# Minibinder variants against a DNA topology modulation kinase

The target is a DNA topology modulation kinase from Lactobacillaceae.

Target sequence: MKIRIIGPVGSGKTQLAKQLSLRYNIPVTSVDDLNWKRSPRGDVHRTPEERATLLKLVLKQNDWIIEGVQYRYGQESFTDADVIYFKDISHLRNLYYLVKRYLKNRMTRGPQQYSHLRLFIKWEHNFRVKERAEIMTLLTPYADKTIVLKK

Starting binder sequence: SLANKLFDAFAKETREAGARYDGSPESRARVARTLIKNALSAIFVLSVYHKEAGKKGTPESEIDHALDKFQEVLDAIVAVYHKVFQ

Structure prediction before any mutation:
């Protein structure tokens, strides 16, 4: 079973991927992991050729889950998927989740990542203004295998 | 903008609620309700503002300024929370 999950930052894509992975015993690949080479010495951005090669290796598996925000390349992950989940939650709901997490961290004196709220809100706004329409257009040929999640 | 005026009012109301806190359980409950109300109101106002700004093609600098005002509301909420609830 081959699953692609896409949606904006804060929409719960990673949690959905974990739930499906546990339920069906299928490995999860994050698009970020294809884009970045993780190392103790620091993350390095992969070349287009490197990430395409890694994507082909993932797609050769009989079962996979690929989750991530990026949609501008790697179209094979949509074509080859058996089902596509689009986490299309409202702007209000996503802002609520982003702010709730931020305030919880500030109130408990949590990790310094609370300073990323401004960036995440700007990314969420850009999703509403531009990227959502581009994703909807991308998903048009796959409409019969796309499940839109409002939550 | 209206959003900026509302954010200023939410921040002011939040600080005033903290200043009026008298240590009683009733006063503590009033502060908690004010913090929740102003957080939810600010989120809603930002949501509406972003929708309208997208339609109008509002300049990035104005959107950034509104976000600064929104952040001031959240900063006031955190400060009052720490004062009252530690």
């Amino acid at each position: 079973m081959k699953i692609r999950i896409i949606g904006p930052v804060g929409s719960g894509k990673t949690q959905l991927a974990k739930q499906l992975s546990l339920r069906y015993n299928i490995p999860v690949t994050s698009v970020d992991d294809l884009n970045w080479k993780r190392s103790p010495r620091g993350d390095v951005h992969r070349t287009p050729e490197e990430r395409a090669t890694l994507l082909k290796l993932v797609l050769k598996q009989n079962d996979w889950i690929i989750e991530g925000v990026q949609y501008r390349y790697g179209q094979e992950s949509f074509t080859d998927a058996d089902v596509i989940y689009f986490k299309d939650i409202s702007h209000l709901r996503n802002l609520y989740y982003l702010v709730k997490r931020y305030l919880k961290n500030r109130m408990t004196r949590g990790p310094q990542q609370y300073s990323h709220l401004r960036l995440f809100i700007k990314w969420e706004h850009n999703f509403r203004v531009k990227e959502r329409a581009e994703i909807m257009t991308l998903l048009t040929p796959y409409a019969d295998k796309t499940i839109v999640l409002k939550k | 903008s209206l959003a900026n005026k509302l954010f200023d009012a939410f921040a002011k109301e939040t600080r005033e609620a903290g200043a009026r806190y008298d240590g009683s359980p009733e006063s503590r409950a009033r502060v908690a309700r004010t913090l929740i109300k102003n957080a939810l109101s600010a989120i809603f106002v930002l949501s509406v503002y972003h929708k309208e700004a997208g339609k109008k093609g509002t300049p990035e600098s104005e959107i950034d300024h509104a976000l600064d005002k929104f952040q001031e509301v959240l900063d006031a909420i955190v400060a009052v929370y720490h004062k009252v609830f530690q």

All structures and effects on binding here are computed predictions of the interface, not measurements.

## I63M

The I63M variant is a better predicted binder than the starting design. In the binder's third helix, Ile63 rests against target His125, and methionine keeps the same partner. Its longer, unbranched side chain may fit the ring more comfortably. I63M enters the baseline.

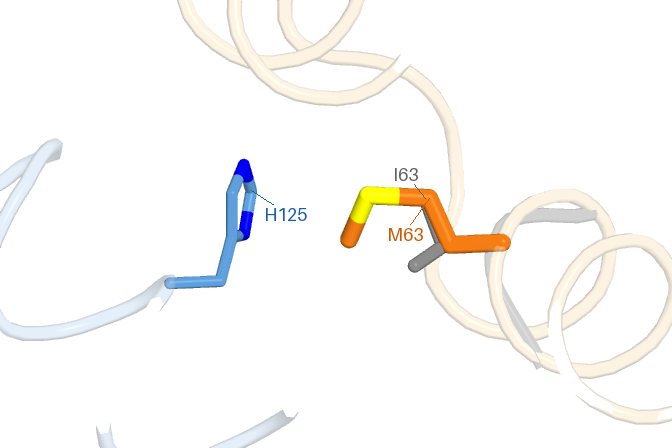
I63M beside target His125, with the old side chain gray, the new one orange and target residues blue. The close-ups each come from a single predicted structure, whose polar contacts are dashed; the description keeps to bonds found in a majority of the models.

## G54A

With G54A, predicted binding is unchanged. Gly54, in the binder's second helix, only grazes target His125 and Val129, and alanine does likewise. The extra methyl group seems too peripheral to matter, and the baseline keeps glycine.

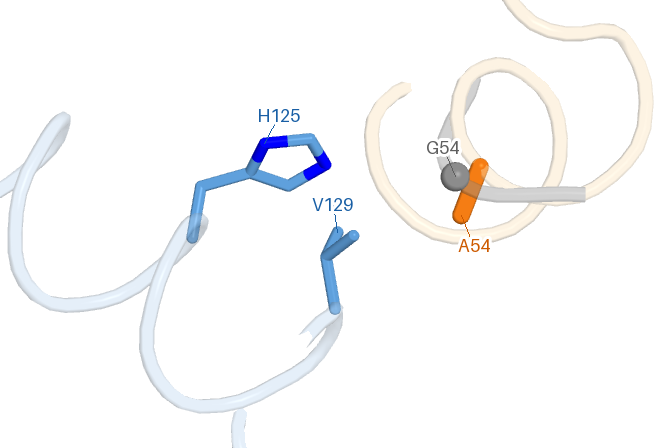
G54A with target His125 and Val129.

## L46Y

L46Y leaves the modelled interaction about as strong as before. Tyrosine lies against target Leu95 and Ile121, just as Leu46 does from the second helix. Nearby contacts shuffle: binder His50, for example, loses its hydrogen bond to target His91 and reaches target Arg128. The site appears to accommodate a ring without rewarding it, so Leu46 stays.

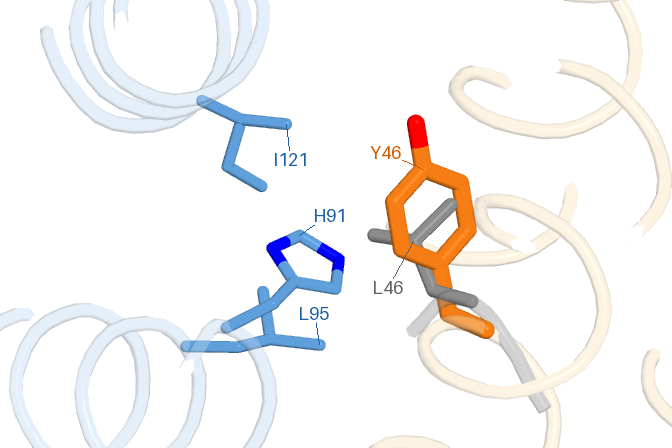
L46Y with target His91, Leu95 and Ile121.

## H50Q and H82K

Together, H50Q and H82K improve predicted binding. In the second helix, glutamine preserves what His50 does, lying between target His91 and His125, with a hydrogen bond to the former and a backbone hydrogen bond to the latter. Near the end of the third helix, His82 bonds to the backbone of target Arg106 and touches Met107, whereas lysine only brushes Arg106 in this model.

The contacts do not explain the gain, and neither mutation is tested alone. Both join the baseline.

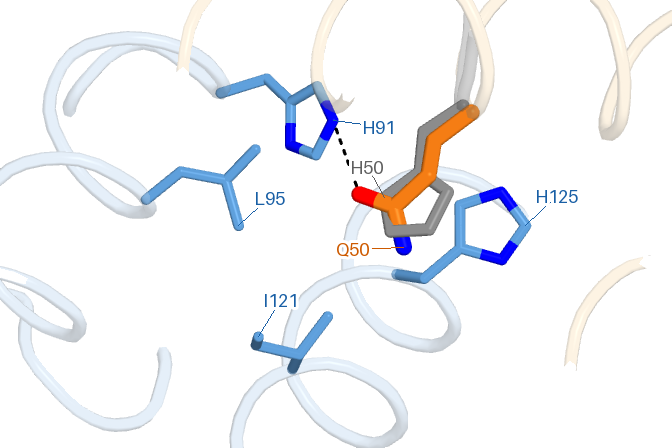
H50Q with target His91, Leu95, Ile121 and His125.

## I43L and L67F

The variant carrying I43L and L67F is predicted to bind more weakly. Binder Ile43 sits against target Leu95, Tyr96 and Val99, and leucine trades Val99 for Leu92. Phenylalanine keeps the contacts of binder Leu67 with target Arg118, Ile121 and Lys122, and adds His125.

Despite some gains along the third helix, binder Leu40 loses target Tyr96, and binder Phe44 and Ser47 lose target Leu92. The altered shapes may unseat the second helix, though either mutation could be responsible. Neither is kept.

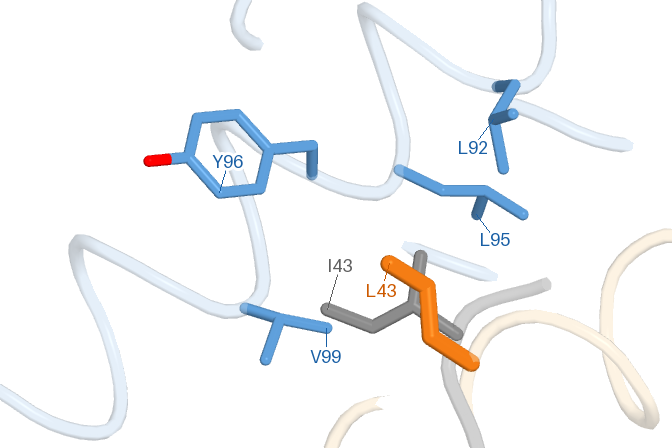
I43L with target Leu92, Leu95, Tyr96 and Val99.

## S47H and D68E

With S47H and D68E, the modelled interaction gets stronger. Ser47, in the second helix, touches only target Leu92. Histidine keeps that contact and extends to target His91, both lying against it and hydrogen bonding to it. In the third helix, Asp68 forms a salt bridge with target Arg118, while glutamate simply rests against that residue.

Binder Gln71 also gains a hydrogen bond to target Arg118 and a contact with Leu117, though a few second-helix contacts disappear. The added polar contacts plausibly help, but the two mutations cannot be credited separately. Both are carried forward.

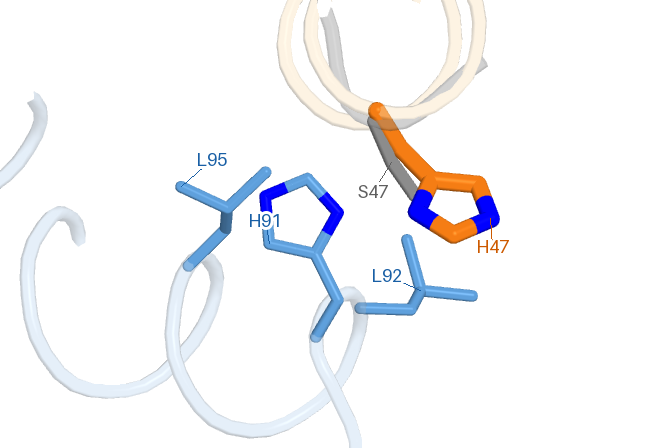
S47H with target His91, Leu92 and Leu95.

## K82D

K82D makes a much poorer predicted binder. In the current baseline, binder Lys82 hydrogen bonds to the backbone of target Arg106, whereas aspartate finds no stable partner. Binder Glu60, Glu68 and Gln71 each lose a contact too.

Histidine and lysine can both donate a hydrogen bond to a backbone carbonyl. A short carboxylate cannot and may be repelled by it, which could explain the loss. Lys82 remains.

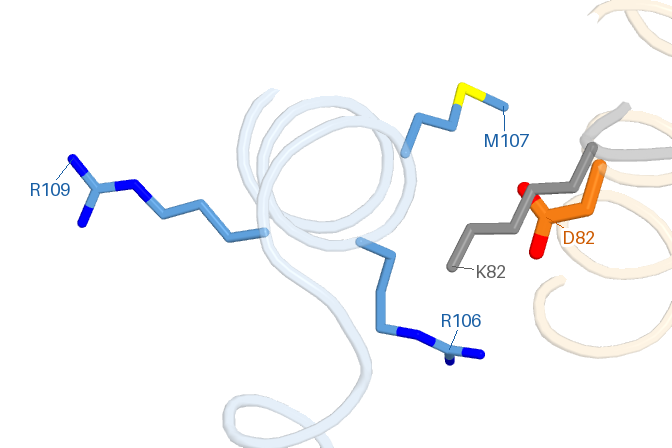
K82D with target Arg106, Met107 and Arg109.

## H47F and Q71E

Combining H47F with Q71E reduces predicted binding. Phenylalanine still touches target His91 and Leu92 but cannot make the hydrogen bond of binder His47. Glutamate retains the bond from binder position 71 to target Tyr102 and forms a salt bridge with Arg118, while giving up close packing with Tyr102 and Leu117.

Binder Glu68 also gains a salt bridge to target Arg118, so extra charge pairs evidently do not ensure a better design. The lost hydrogen bond or lost packing may outweigh them. The baseline stands.

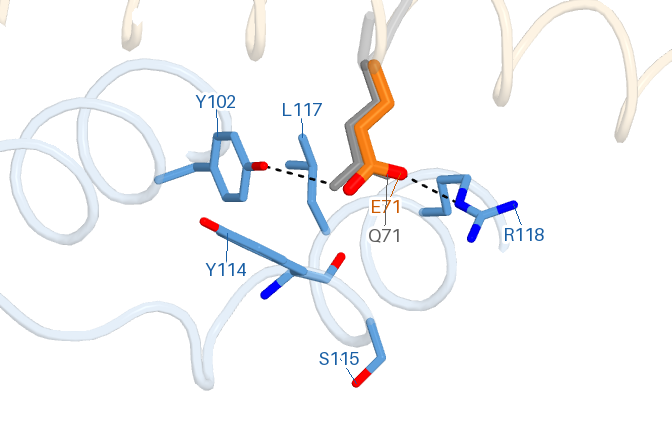
Q71E with target Tyr102, Tyr114, Ser115, Leu117 and Arg118.

## L67N

Predicted binding falls sharply with L67N. Binder Leu67 nestles against target Ile121 and the side chains of Arg118 and Lys122, whose long carbon stems offer a nonpolar surface. The asparagine variant cannot be placed reliably, so its contacts are unknown. A small polar amide probably suits this hydrophobic niche poorly, and leucine is retained.

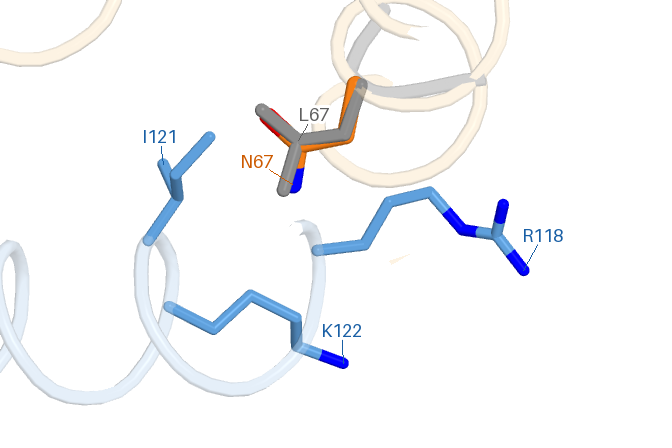
L67N with target Arg118, Ile121 and Lys122, the variant laid onto the baseline pose.

## D64E and D75Y

The D64E and D75Y pair is predicted to bind far worse. In the third helix, Asp64 forms a salt bridge with target Lys122, while Asp75 pairs with target Arg106 and hydrogen bonds to Tyr102. The variant yields no dependable binding arrangement.

Glutamate preserves charge but adds length, and tyrosine replaces a charge with a bulky ring. The latter is the more drastic change, although this pair cannot establish the cause. Both aspartates stay.

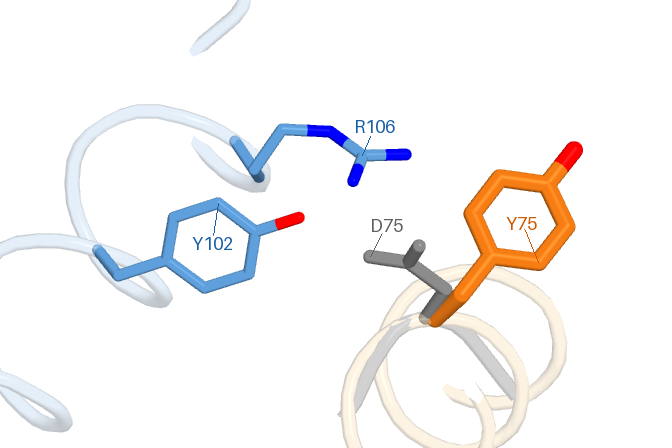
D75Y with target Tyr102 and Arg106, the variant laid onto the baseline pose.

## E68R and V78R

Introducing E68R and V78R greatly weakens the modelled interaction. In the baseline, binder Glu68 lies against target Arg118 and binder Val78 against target Arg106. The variant docks differently: its Arg68 touches target Asp32, pairs with target Glu67 and comes close to the like-charged Arg38, while its Arg78 skims target Gly12 and His91.

Each mutation would put a positive charge beside an arginine at the original site, so repulsion may drive the move. Both are discarded.

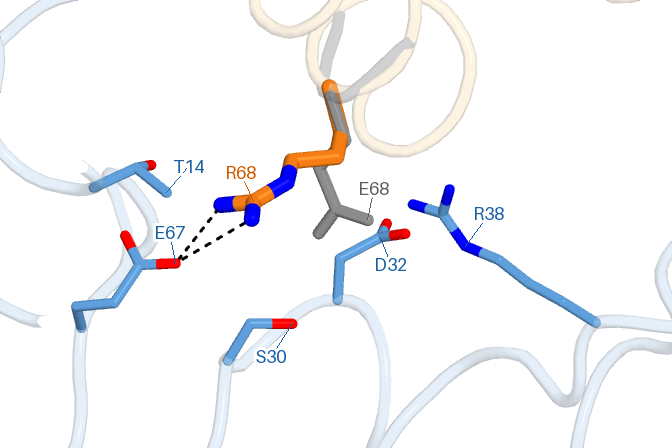
E68R with target Thr14, Ser30, Asp32, Arg38 and Glu67, the baseline binder laid onto the variant's pose.

## E68K

On its own, E68K is predicted to bind much more weakly. Where binder Glu68 gives a contact with target Arg118, lysine leaves the whole placement uncertain. A positive charge at this position thus seems enough to disrupt the complex, probably by repelling Arg118. Glu68 is kept.

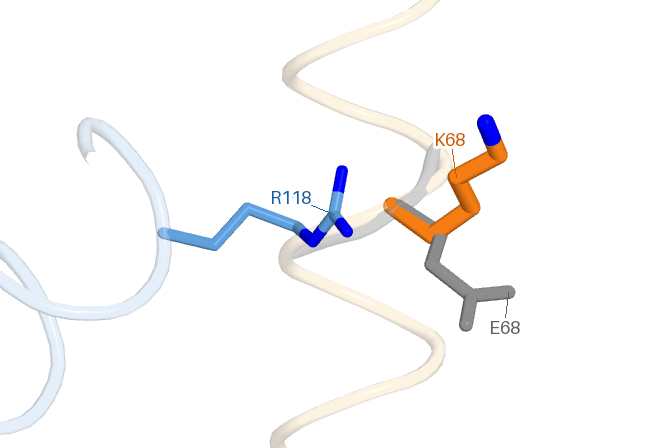
E68K with target Arg118, the variant laid onto the baseline pose.

## L74M

L74M makes no appreciable difference to predicted binding. Leu74, in the third helix, contacts target Val99 and Tyr102, and methionine additionally reaches Leu103 and Leu117. Meanwhile, binder Gln71 loses target Leu117 and binder Glu68 forms a salt bridge with target Arg118. Either flexible hydrophobic residue seems adequate, and the baseline keeps leucine.

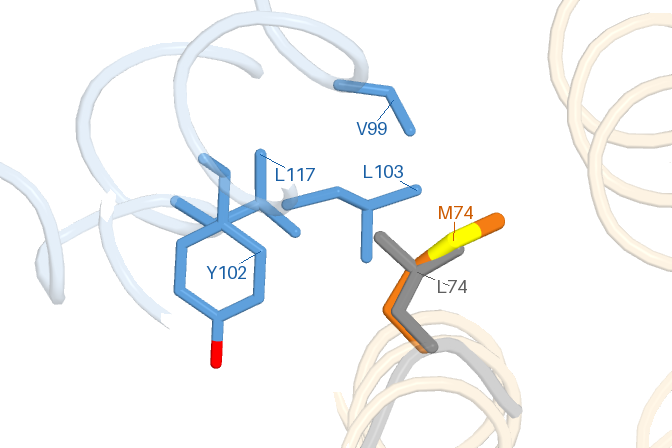
L74M with target Val99, Tyr102, Leu103 and Leu117.

## E68Q

The E68Q variant is predicted to bind about as well as the baseline. Glutamine makes only glancing contact with target Arg118, less than binder Glu68 does. Set beside the lysine result, this suggests that avoiding a positive charge here matters more than supplying a negative one. The mutation is not adopted.

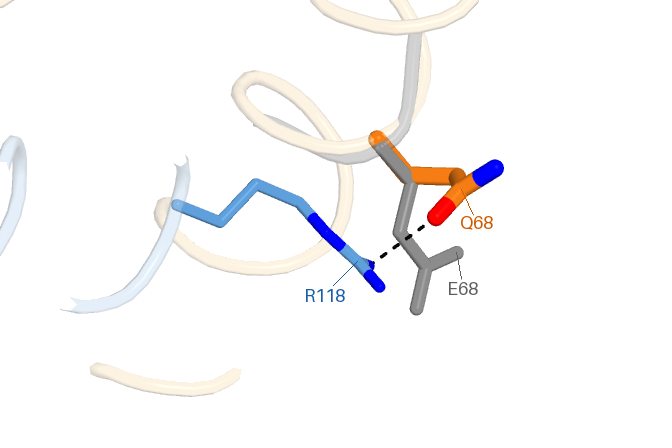
E68Q with target Arg118.

## L74H

With L74H, predicted binding is greatly reduced. The contacts of binder Leu74 with target Val99 and Tyr102 give way to a model with no reliable docking position. Since methionine is tolerated, the likely problem is placing a rigid, polar ring on a hydrophobic patch. Leu74 stays.

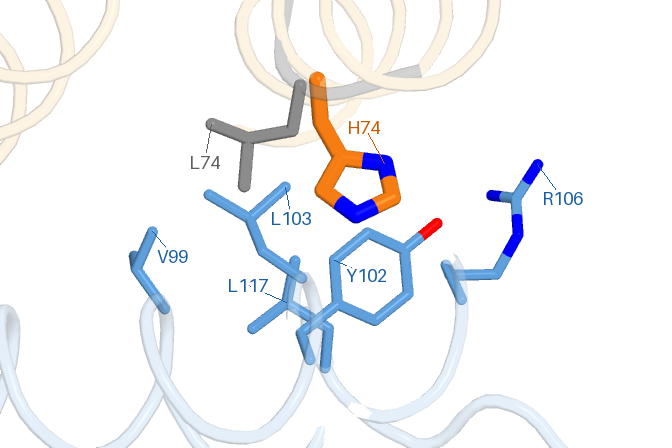
L74H with target Val99, Tyr102, Leu103, Arg106 and Leu117, the variant laid onto the baseline pose.

## K51R

Predicted binding holds steady with K51R. Neither lysine nor arginine at this second-helix position makes a persistent contact with the target, and the charge is conserved. The baseline keeps Lys51.

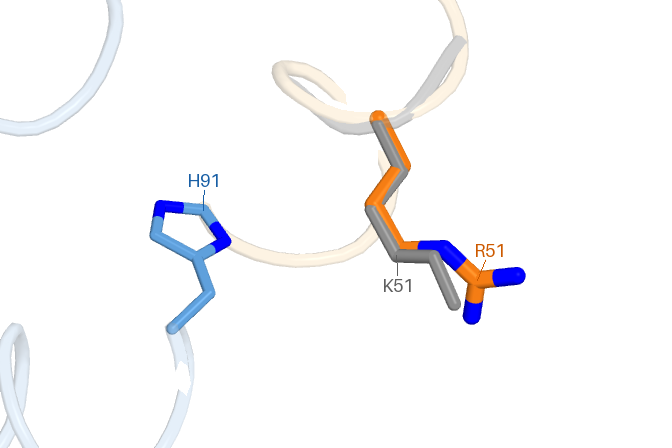
K51R with target His91.

## L67M and Q71P

L67M with Q71P gives a far poorer predicted binder. Binder Leu67 normally fills the niche by target Ile121, and binder Gln71 hydrogen bonds to target Tyr102 and Arg118. The variant adopts another pose, with Met67 grazing target Trp123 and Pro71 against target Val9.

Proline removes those side-chain bonds and tends to distort a helix, making it the likelier cause, but methionine is not tested alone here. Neither is kept.

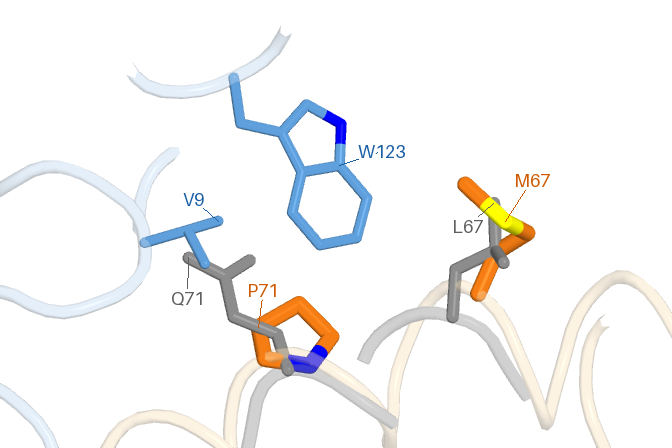
L67M and Q71P with target Val9 and Trp123, the baseline binder laid onto the variant's pose.

## The final design

The best design carries S47H, H50Q, I63M, D68E and H82K. It is predicted to bind far better than the starting design, with a confidently modelled interface.

Final binder sequence: SLANKLFDAFAKETREAGARYDGSPESRARVARTLIKNALSAIFVLHVYQKEAGKKGTPESEMDHALEKFQEVLDAIVAVYKKVFQ

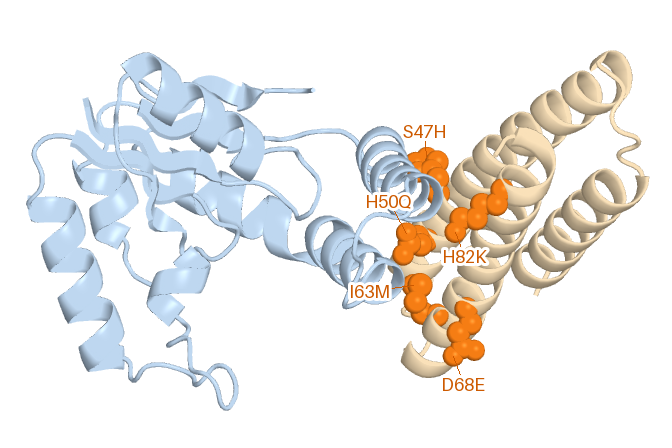
The final complex, with the target pale blue, the binder pale orange and side chains that differ from the start as orange spheres.

## What this target wants from a binder

The predictions favor two binder helices laid across a hydrophobic, helical patch of the target that includes Leu95, Tyr96, Val99, Tyr102 and Ile121. Binder Ile43, Leu46, Leu67, Phe70 and Leu74 cover it. Tyrosine at 46 and methionine at 74 are tolerated, but asparagine at 67 and histidine at 74 are strongly disfavored.

Around target His91 and His125, the favored design places the hydrogen-bonding His47 and Gln50, with Met63 against His125. Along the target's basic edge, binder Glu60 and Asp64 pair with Lys122, and binder Asp75 with Arg106, while binder Gln71 links target Tyr102 and Arg118. Binder Val78 and Tyr81 rest on target Arg106 and Met107, respectively. Position 68 suits an acidic or neutral polar side chain, and position 82 a hydrogen-bond donor such as lysine.

The predictions argue against positive charge at binder position 68, aspartate at 82 and, less conclusively, proline within the third helix. Conservative changes at the peripheral positions 51 and 54 offer no predicted gain.